Side-chain swaps in a nanobody against a DUF192 protein

The site posed a problem of mixed chemistry: nonpolar side chains on a short helix, a strand and nearby loops lay among lysines, asparagines and exposed backbone. A binder had to cover the greasy parts without stranding polar groups away from water. The target was a DUF192 domain-containing protein from Candidatus Pacearchaeota, possibly a single domain of it. All structures and binding effects here were computed, not measured, and may be mistaken.

Target sequence: MVVINHKGKKINIPAKKVSFFSTGLIFRTKNTKNLWFRNLPKGNFSLTSLFVFFPFLVLWLDEKNNVIDTRIAGPFKLSIKTKRIFSSIIEIPLNKRNIKIINFFVGKGNI

Starting nanobody: DVQLQASGGGSVQAGGSLRLSCVASQNNVKFYIMGWYRQVPGSQRERVALIADGNTDYAGSVEGRFTISRDNAKNSIYLQMNNLKPEDSAVYYCRAWGSDSYWGQGTQVTVSS

The predicted pose of the binder on its target:
């Protein structure tokens, strides 16, 4: 579980903690766990979804776990990035387990 | 450019049914999430239904009465609205998310007592 803040609300996201060197969602099925990339170098470097076979929601977080940017990423993208400086990332597969989380971020939070 | 065409709105008596359709102008654009929203004058658009990779979610006020469905081959979604109530009266919009997100033009639904 990771507690994040978005638009004044605290949200609990079930996620597996992974390091900067993790392969992430590569070669996984869409039913894999949500991933929380902690202890990233502070910056705005890009992610990739090469060898990821399903779409997922990306949350970029600051040092206080505030959501600073969101994106729906498709499979096989060379570069997925934000212009914002971030400290951690959560990757959330678009699957049945995550539908309420997805609804929250694409619904009222994406005007 | 991708355009979403929403249709199927109209006037109906309370308790009646309507079926909304939303079709993308290009079938080759990949959408990962699609949904229906509605808006009454003076209010923000509110989510009615969402479909993501076959998984659905509904606003509490419409659950059990409305059903979202998707035809991936046609890049289209539908909203079956049953047991309509006057408070369901609104302009209904579809929205789709791929690399970008897109809104459809609205279709008016009017439910009379």
């Amino acid at each position: 579980m990771v507690v994040i803040n978005h638009k004044g609300k605290k949200i609990n996201i079930p996620a597996k903690k992974v390091s900067f060197f993790s392969t992430g969602l590569i070669f996984r099925t869409k039913n894999t766990k949500n991933l929380w990339f902690r202890n990233l170098p502070k910056g705005n470097f890009s992610l990739t979804s090469l060898f990821v076979f399903f779409p997922f929601l990306v949350l970029w977080l600051d040092e206080k776990n505030n959501v600073i940017d969101t994106r729906i990423a498709g499979p096989f993208k060379l570069s997925i990035k934000t212009k914002r400086i971030f400290s951690s990332i959560i990757e959330i597969p678009l699957n049945k387990r995550n539908i309420k989380i997805i609804n929250f971020f694409v619904g009222k939070g994406n005007i | 450019d991708v355009q979403l065409q929403a249709s199927g709105g109209g006037s109906v008596q309370a308790g009646g049914s309507l079926r909304l359709s939303c079709v993308a102008s290009q079938n080759n654009v990949k959408f990962y999430i699609m949904g229906w929203y509605r808006q009454v004058p003076g209010s923000q658009r509110e989510r009615v239904a969402l479909i993501a990779d076959g998984n659905t979610d509904y606003a509490g006020s419409v659950e059990g009465r409305f059903t979202i469905s998707r035809d991936n081959a046609k890049n289209s979604i539908y909203l079956q609205m049953n047991n309509l109530k006057p408070e369901d009266s609104a302009v209904y919009y579809c929205r789709a998310w791929g690399s970008d997100s897109y809104w459809g033009q609205g279709t008016q639904v009017t439910v009379s007592s």

Numbering ran sequentially along each chain, without an antibody scheme. Every swap was in the nanobody, and the starting design was the first current lead.

Step 1. Phenylalanine went in place of Tyr32, which lay in CDR1 against target Pro55, Ile72, Gly74 and Pro75, and asparagine in place of Leu50, which met target Asn103 and Val106 from CDR2. Predicted affinity fell sharply, and no reliable binding geometry emerged. Either the lost hydroxyl or the lost nonpolar cover could have been responsible.

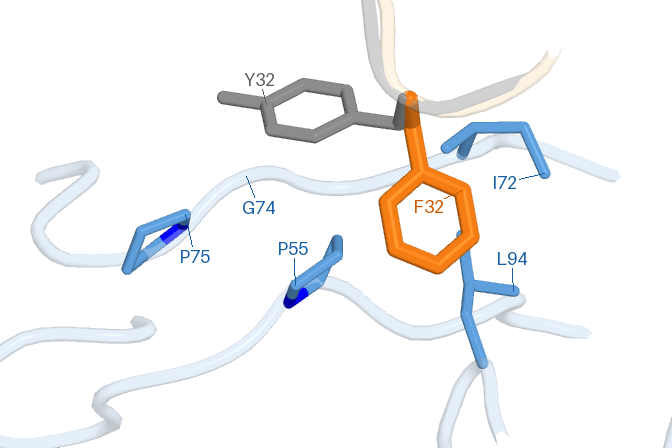
Phenylalanine in place of Tyr32, overlaid on the earlier pose near target Pro55, Ile72 and Pro75, with the old side chain gray, the new orange and the target blue. Dashes in these pictures mark polar contacts in a single prediction; the text goes by what most predictions agree on, which may be fewer bonds.

Step 2. Arginine alone went in place of Tyr32, the ring against the target's prolines. The swap was computed to be highly unfavorable, leaving the pose uncertain. A flexible, charged chain was probably a poor substitute for a flat ring on this nonpolar patch.

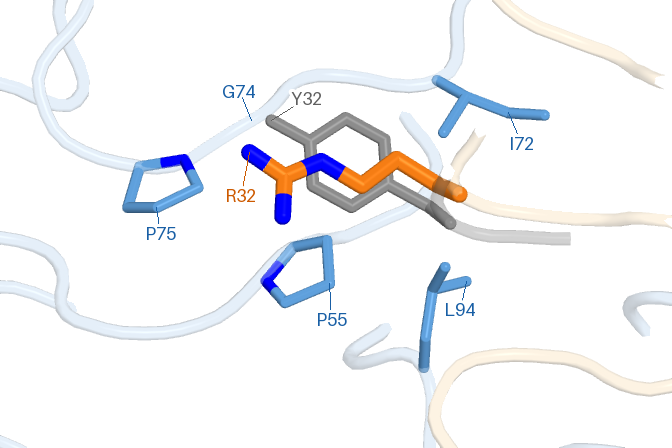
Arginine in place of Tyr32, with target Pro55, Ile72, Gly74 and Pro75.

Step 3. Glycine went in place of Ile33, a CDR1 contact for target Ile72 and Leu94. The variant was a poorer predicted binder and had no dependable pose. Removing the side chain likely left a hydrophobic gap and may have loosened the loop.

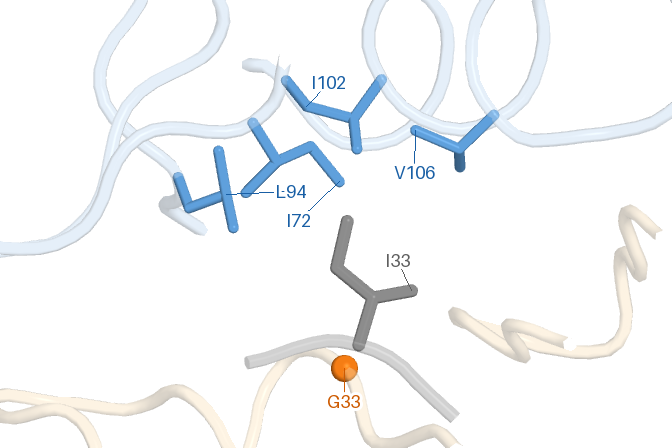
Glycine in place of Ile33, with target Ile72, Leu94, Ile102 and Val106.

Step 4. Tryptophan went in place of Leu50, next to target Asn103 and Val106, and arginine in place of Trp97, which rested on Val106 from CDR3. Predicted affinity fell. Trp50 met target Ile99 and Ile102 and hydrogen-bonded to Asn103, while Arg97 bonded to the Val106 backbone. However, binder Asp57 lost its salt bridge to target Lys100, and binder Arg47 its packing against Asn103, suggesting a costly shift along the helix.

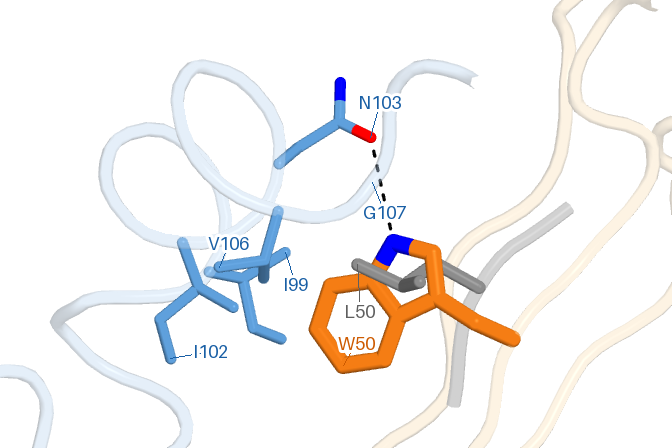
Tryptophan in place of Leu50, with target Ile99, Ile102, Asn103 and Val106.

Step 5. Alanine went in place of Tyr32, which covered target Pro55, Ile72, Gly74 and Pro75. The result was expected to be a much weaker binder, and could not be placed with confidence. A methyl group presumably left most of that patch bare.

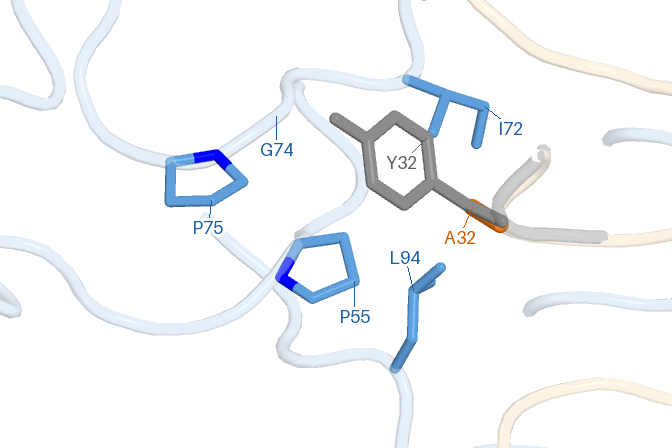
Alanine in place of Tyr32, overlaid on the earlier pose near target Pro55, Ile72 and Pro75.

Step 6. Tryptophan went in place of Tyr32 at the proline patch, and glutamate in place of Asp57, the CDR2 salt-bridge partner of target Lys100. Predicted affinity fell steeply, with no settled pose. Aromatic character and charge were both retained, so the larger size of either side chain may have been at fault.

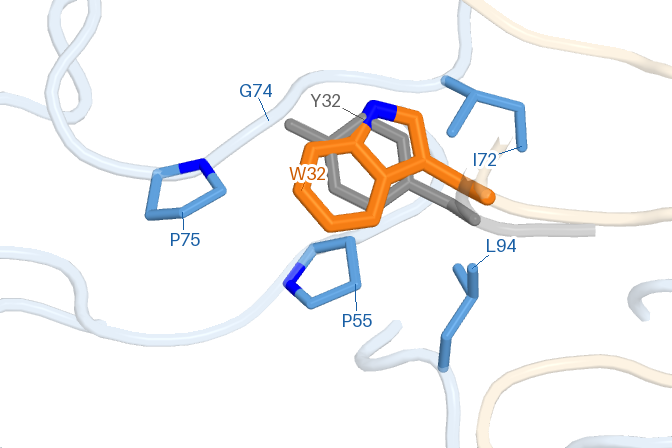
Tryptophan in place of Tyr32, with target Pro55, Ile72, Gly74 and Pro75.

Step 7. This step put valine in place of Tyr32, beside the target's prolines, and tyrosine in place of Asn55, which touched target Lys96 and Ile99 from CDR2. The pair was computed to be very unfavorable, and the docking was doubtful. Valine probably lacked the ring's reach, though Tyr55 may have contributed.

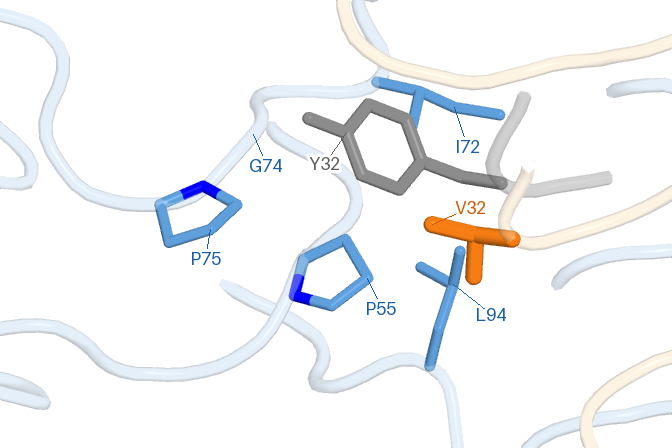
Valine in place of Tyr32, with target Pro55, Ile72, Gly74 and Pro75.

Step 8. Aspartate went in place of Tyr32 on the same patch, and asparagine in place of Asp53, which formed a salt bridge from CDR2 to target Lys30. This was a far poorer predicted binder, lacking a trustworthy pose. Charge against a nonpolar surface was a plausible cause, but the lost ion pair could not be separated from it.

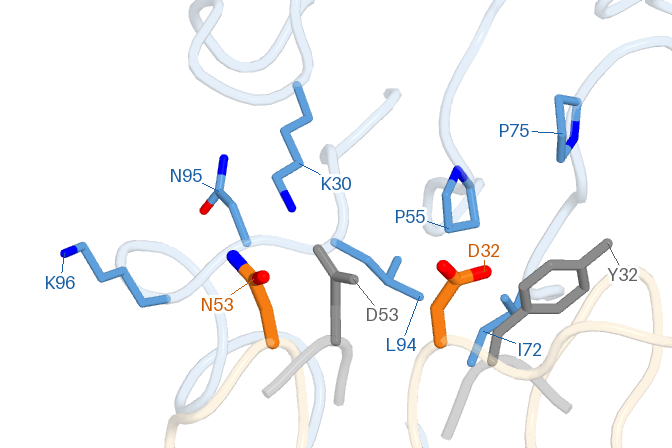
Aspartate in place of Tyr32 and asparagine in place of Asp53, with target Lys30, Pro55, Ile72 and Pro75.

Step 9. Glycine went in place of Asp53, the partner of target Lys30, and lysine in place of Arg95, a CDR3 residue that grazed target Val106. Predicted affinity was about unchanged, and the current lead stayed. Gly53 made no lasting contact, while Lys95 hydrogen-bonded to the backbone of target Gly109 and Ile111. Either the salt bridge mattered little or the new bonds offset its loss.

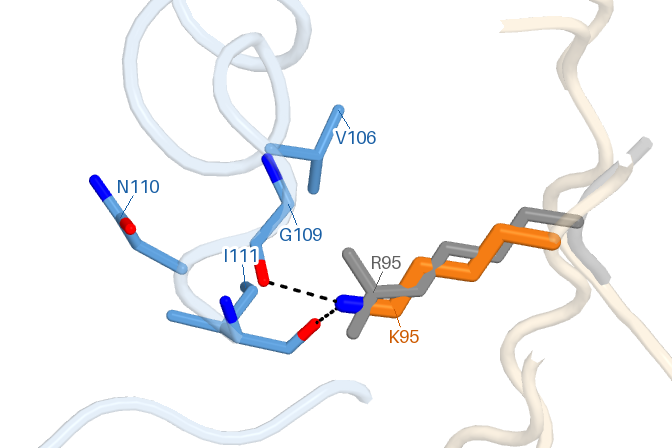
Lysine in place of Arg95, with target Val106, Gly109, Asn110 and Ile111.

Step 10. Glutamine alone went in place of Arg95, at the fringe of target Val106. The swap was computed to be roughly neutral and was not kept. Gln95 only brushed target Val106 and Ile111, and binder Asn55 picked up target Asn95. Positive charge seemed dispensable here.

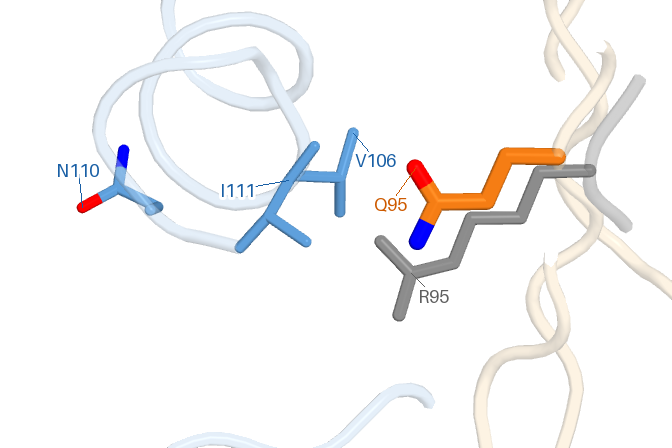
Glutamine in place of Arg95, with target Val106, Asn110 and Ile111.

Step 11. Arginine went in place of Leu50, against target Asn103 and Val106, and phenylalanine in place of Asn55, against target Lys96 and Ile99. Predicted affinity fell a long way, and no convincing complex formed. Burying a charge against the helix may have been costly, as may the added bulk at position 55.

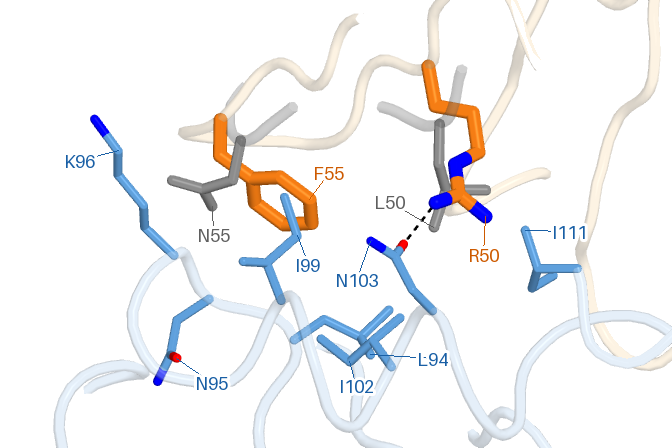
Arginine in place of Leu50 and phenylalanine in place of Asn55, with target Lys96, Ile99, Ile102 and Asn103.

Step 12. Methionine went in place of Ala52, a CDR2 residue that scarcely reached target Ile99. Predicted affinity rose, and this became the current lead. Met52 nestled against target Leu94, Asn95, Ile99 and Ile102, and binder Trp97 gained a hydrogen bond to the target's Ile111 backbone. The long, pliable side chain apparently filled a largely hydrophobic space that alanine had left empty.

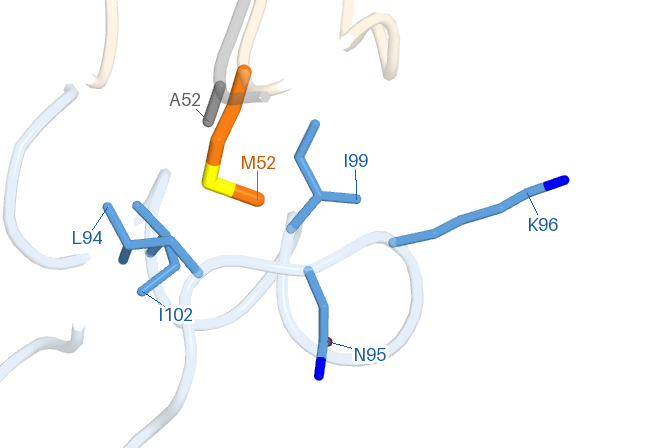
Methionine in place of Ala52, with target Leu94, Asn95, Ile99 and Ile102.

Step 13. Tryptophan went in place of both Asn55, now touching target Lys96, and Arg95, now lying against target Gly109 and bonded to the Ile111 backbone. The variant was expected to be a weaker binder. Trp55 met target Asn95, Lys96 and Ile99, and Trp95 met Val106. But binder Asp57 lost target Lys100, and the bonds from binder positions 95 and 97 to Ile111 vanished. The large rings may have displaced useful polar pairings.

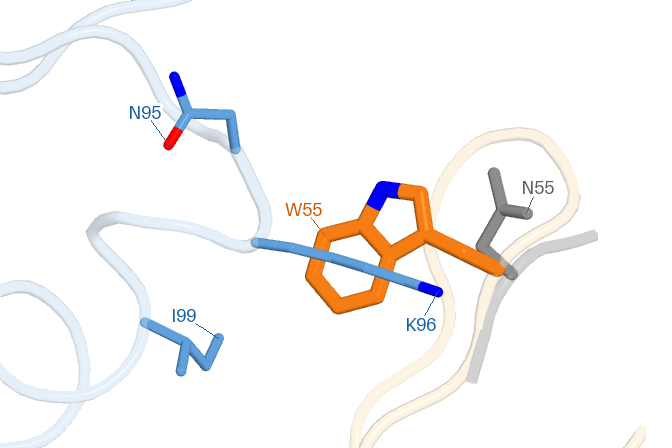
Tryptophan in place of Asn55, with the old binder overlaid on the new pose near target Asn95, Lys96 and Ile99.

Step 14. Aspartate went in place of Tyr32, now on target Pro55, Gly74 and Pro75, and valine in place of Ser101, a CDR3 residue just within reach of target Ile111. The combination was computed to be strongly unfavorable, with an unresolved pose. The aspartate, shared with step 8, was the likelier cause.

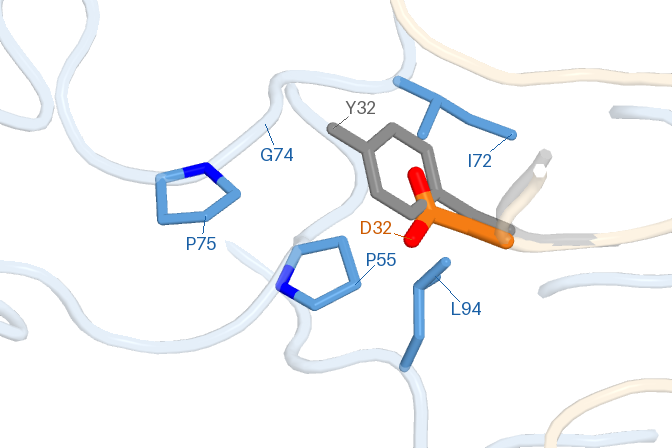
Aspartate in place of Tyr32, with target Pro55, Ile72, Gly74 and Pro75.

Step 15. Alanine went in place of Tyr32, against target Pro55, Gly74 and Pro75, this time with Met52 present. Predicted affinity fell heavily, and the binding mode was again uncertain. The added CDR2 packing seemingly could not make up for the ring.

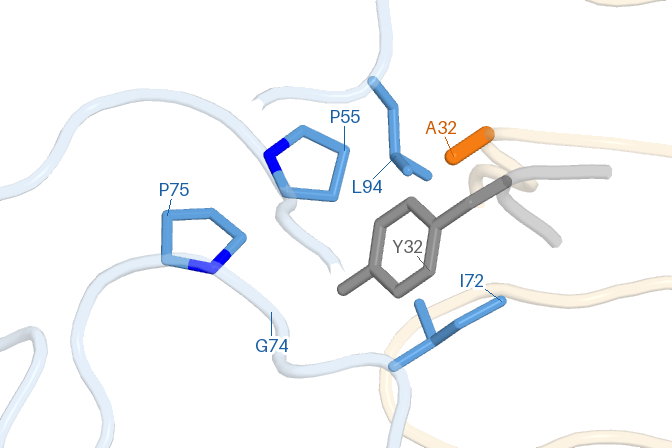
Alanine in place of Tyr32, with target Pro55, Ile72, Gly74 and Pro75.

Step 16. Isoleucine went in place of Leu50, against target Asn103 and Val106, and glutamate in place of Ser99, which skimmed target Lys77 from CDR3. This better predicted binder became the current lead. Ile50 kept the leucine's contacts and added target Ile99, while Glu99 formed a salt bridge with Lys77. A closer nonpolar fit, the charge pairing or both could have helped.

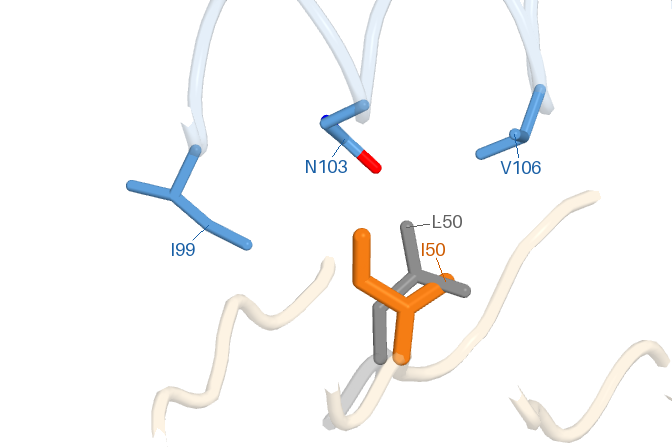
Isoleucine in place of Leu50, with target Ile99, Asn103 and Val106.

Step 17. Tyrosine went in place of Asp57, which held the salt bridge to target Lys100 and now a hydrogen bond to Asn103. Serine went in place of Gly98, a CDR3 residue marginally touching target Ile72. The pair was computed to be favorable and was carried forward. Tyr57 lay across target Ile99, Lys100 and Asn103, while Ser98 remained marginal. Broad ring packing may have outweighed the lost polar bonds, although serine could also have steadied its loop.

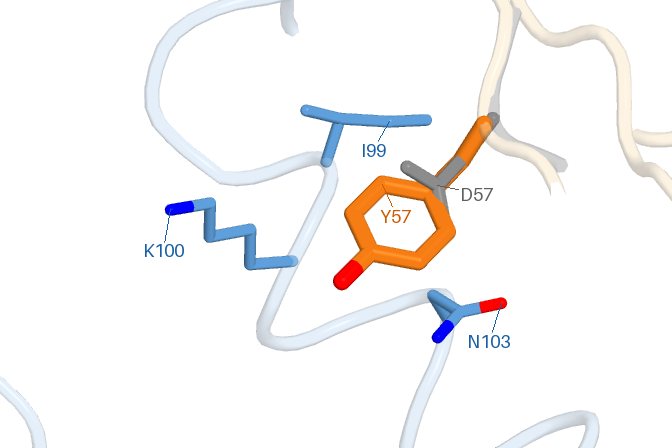
Tyrosine in place of Asp57, with target Ile99, Lys100 and Asn103.

Step 18. Asparagine went in place of Ile50, which covered target Ile99, Asn103 and Val106, and aspartate in place of Thr56, a CDR2 residue at the edge of Ile99. Predicted affinity fell. Asn50 made only a hydrogen bond to target Asn103, and Asp56 stayed peripheral. Binder Arg47 shifted its bond to the Asn103 backbone, and binder Tyr57 lost target Lys100. The new hydrogen bond probably did not repay the lost hydrophobic packing.

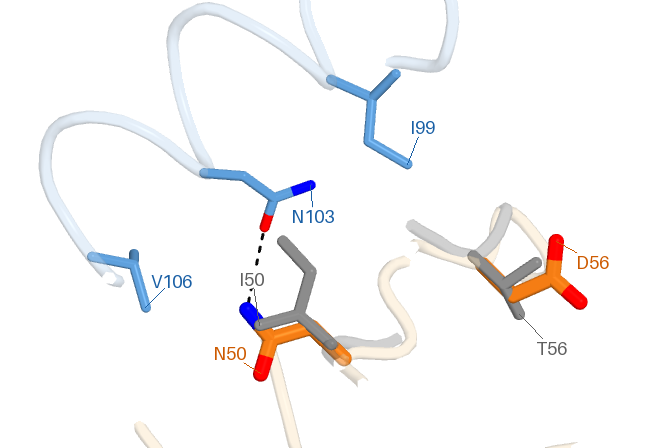
Asparagine in place of Ile50 and aspartate in place of Thr56, with target Ile99, Asn103 and Val106.

Step 19. Glutamine went in place of Tyr57, spanning target Ile99, Lys100 and Asn103, and valine in place of Trp97, now against target Ile72, Val106 and Ile111. The variant was expected to be a weaker binder. Gln57 missed Lys100, and Val97 hardly reached the tryptophan's partners. Binder Ile50 lost target Ile99 and Val106, although binder Arg95 gained a bond to the Val106 backbone. Removing both rings likely thinned the interface.

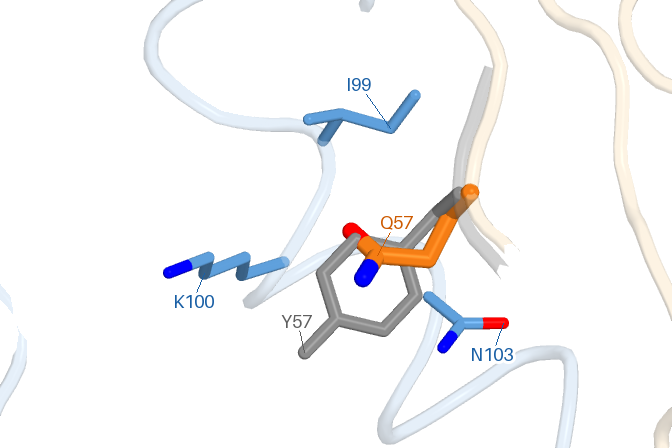
Glutamine in place of Tyr57, with target Ile99, Lys100 and Asn103.

The best design was the lead from step 17, carrying Ile50, Met52, Tyr57, Ser98 and Glu99. It was a far better predicted binder than the start, with a confidently modelled interface.

Final nanobody: DVQLQASGGGSVQAGGSLRLSCVASQNNVKFYIMGWYRQVPGSQRERVAIIMDGNTYYAGSVEGRFTISRDNAKNSIYLQMNNLKPEDSAVYYCRAWSEDSYWGQGTQVTVSS

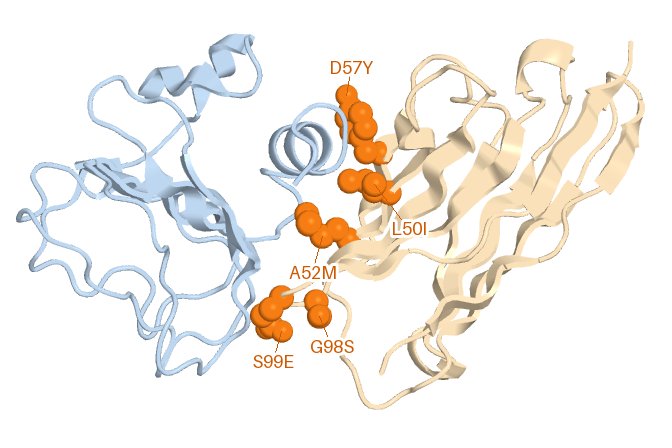
The final complex, with the target pale blue, the binder pale orange and side chains differing from the start as orange spheres.

The predictions favored broad nonpolar cover of this target. Binder Tyr32 on the patch around target Pro55 appeared least replaceable: every variant without it fared far worse, though only alanine and arginine were tested alone. Ile33 supplied hydrophobic bulk beside target Leu94, and Trp97 spanned target Ile72, Val106 and Ile111. Along the target helix, the favored set was a branched aliphatic residue at binder position 50, methionine at 52 and tyrosine at 57, with only methionine's benefit shown in isolation.

Polar contacts completed the modelled interface. Framework Tyr37 and Arg47 bonded to the target's Val106 backbone and Asn103, and binder Glu99 and Asp53 paired with target Lys77 and Lys30. Binder positions 53 and 95 tolerated some change. The predictions argued against replacing Tyr32 or stripping the side chain from Ile33. Less firmly, since these swaps came in pairs, they disfavored polar or very large residues at 50, aromatic rings at 55 and the loss of Trp97.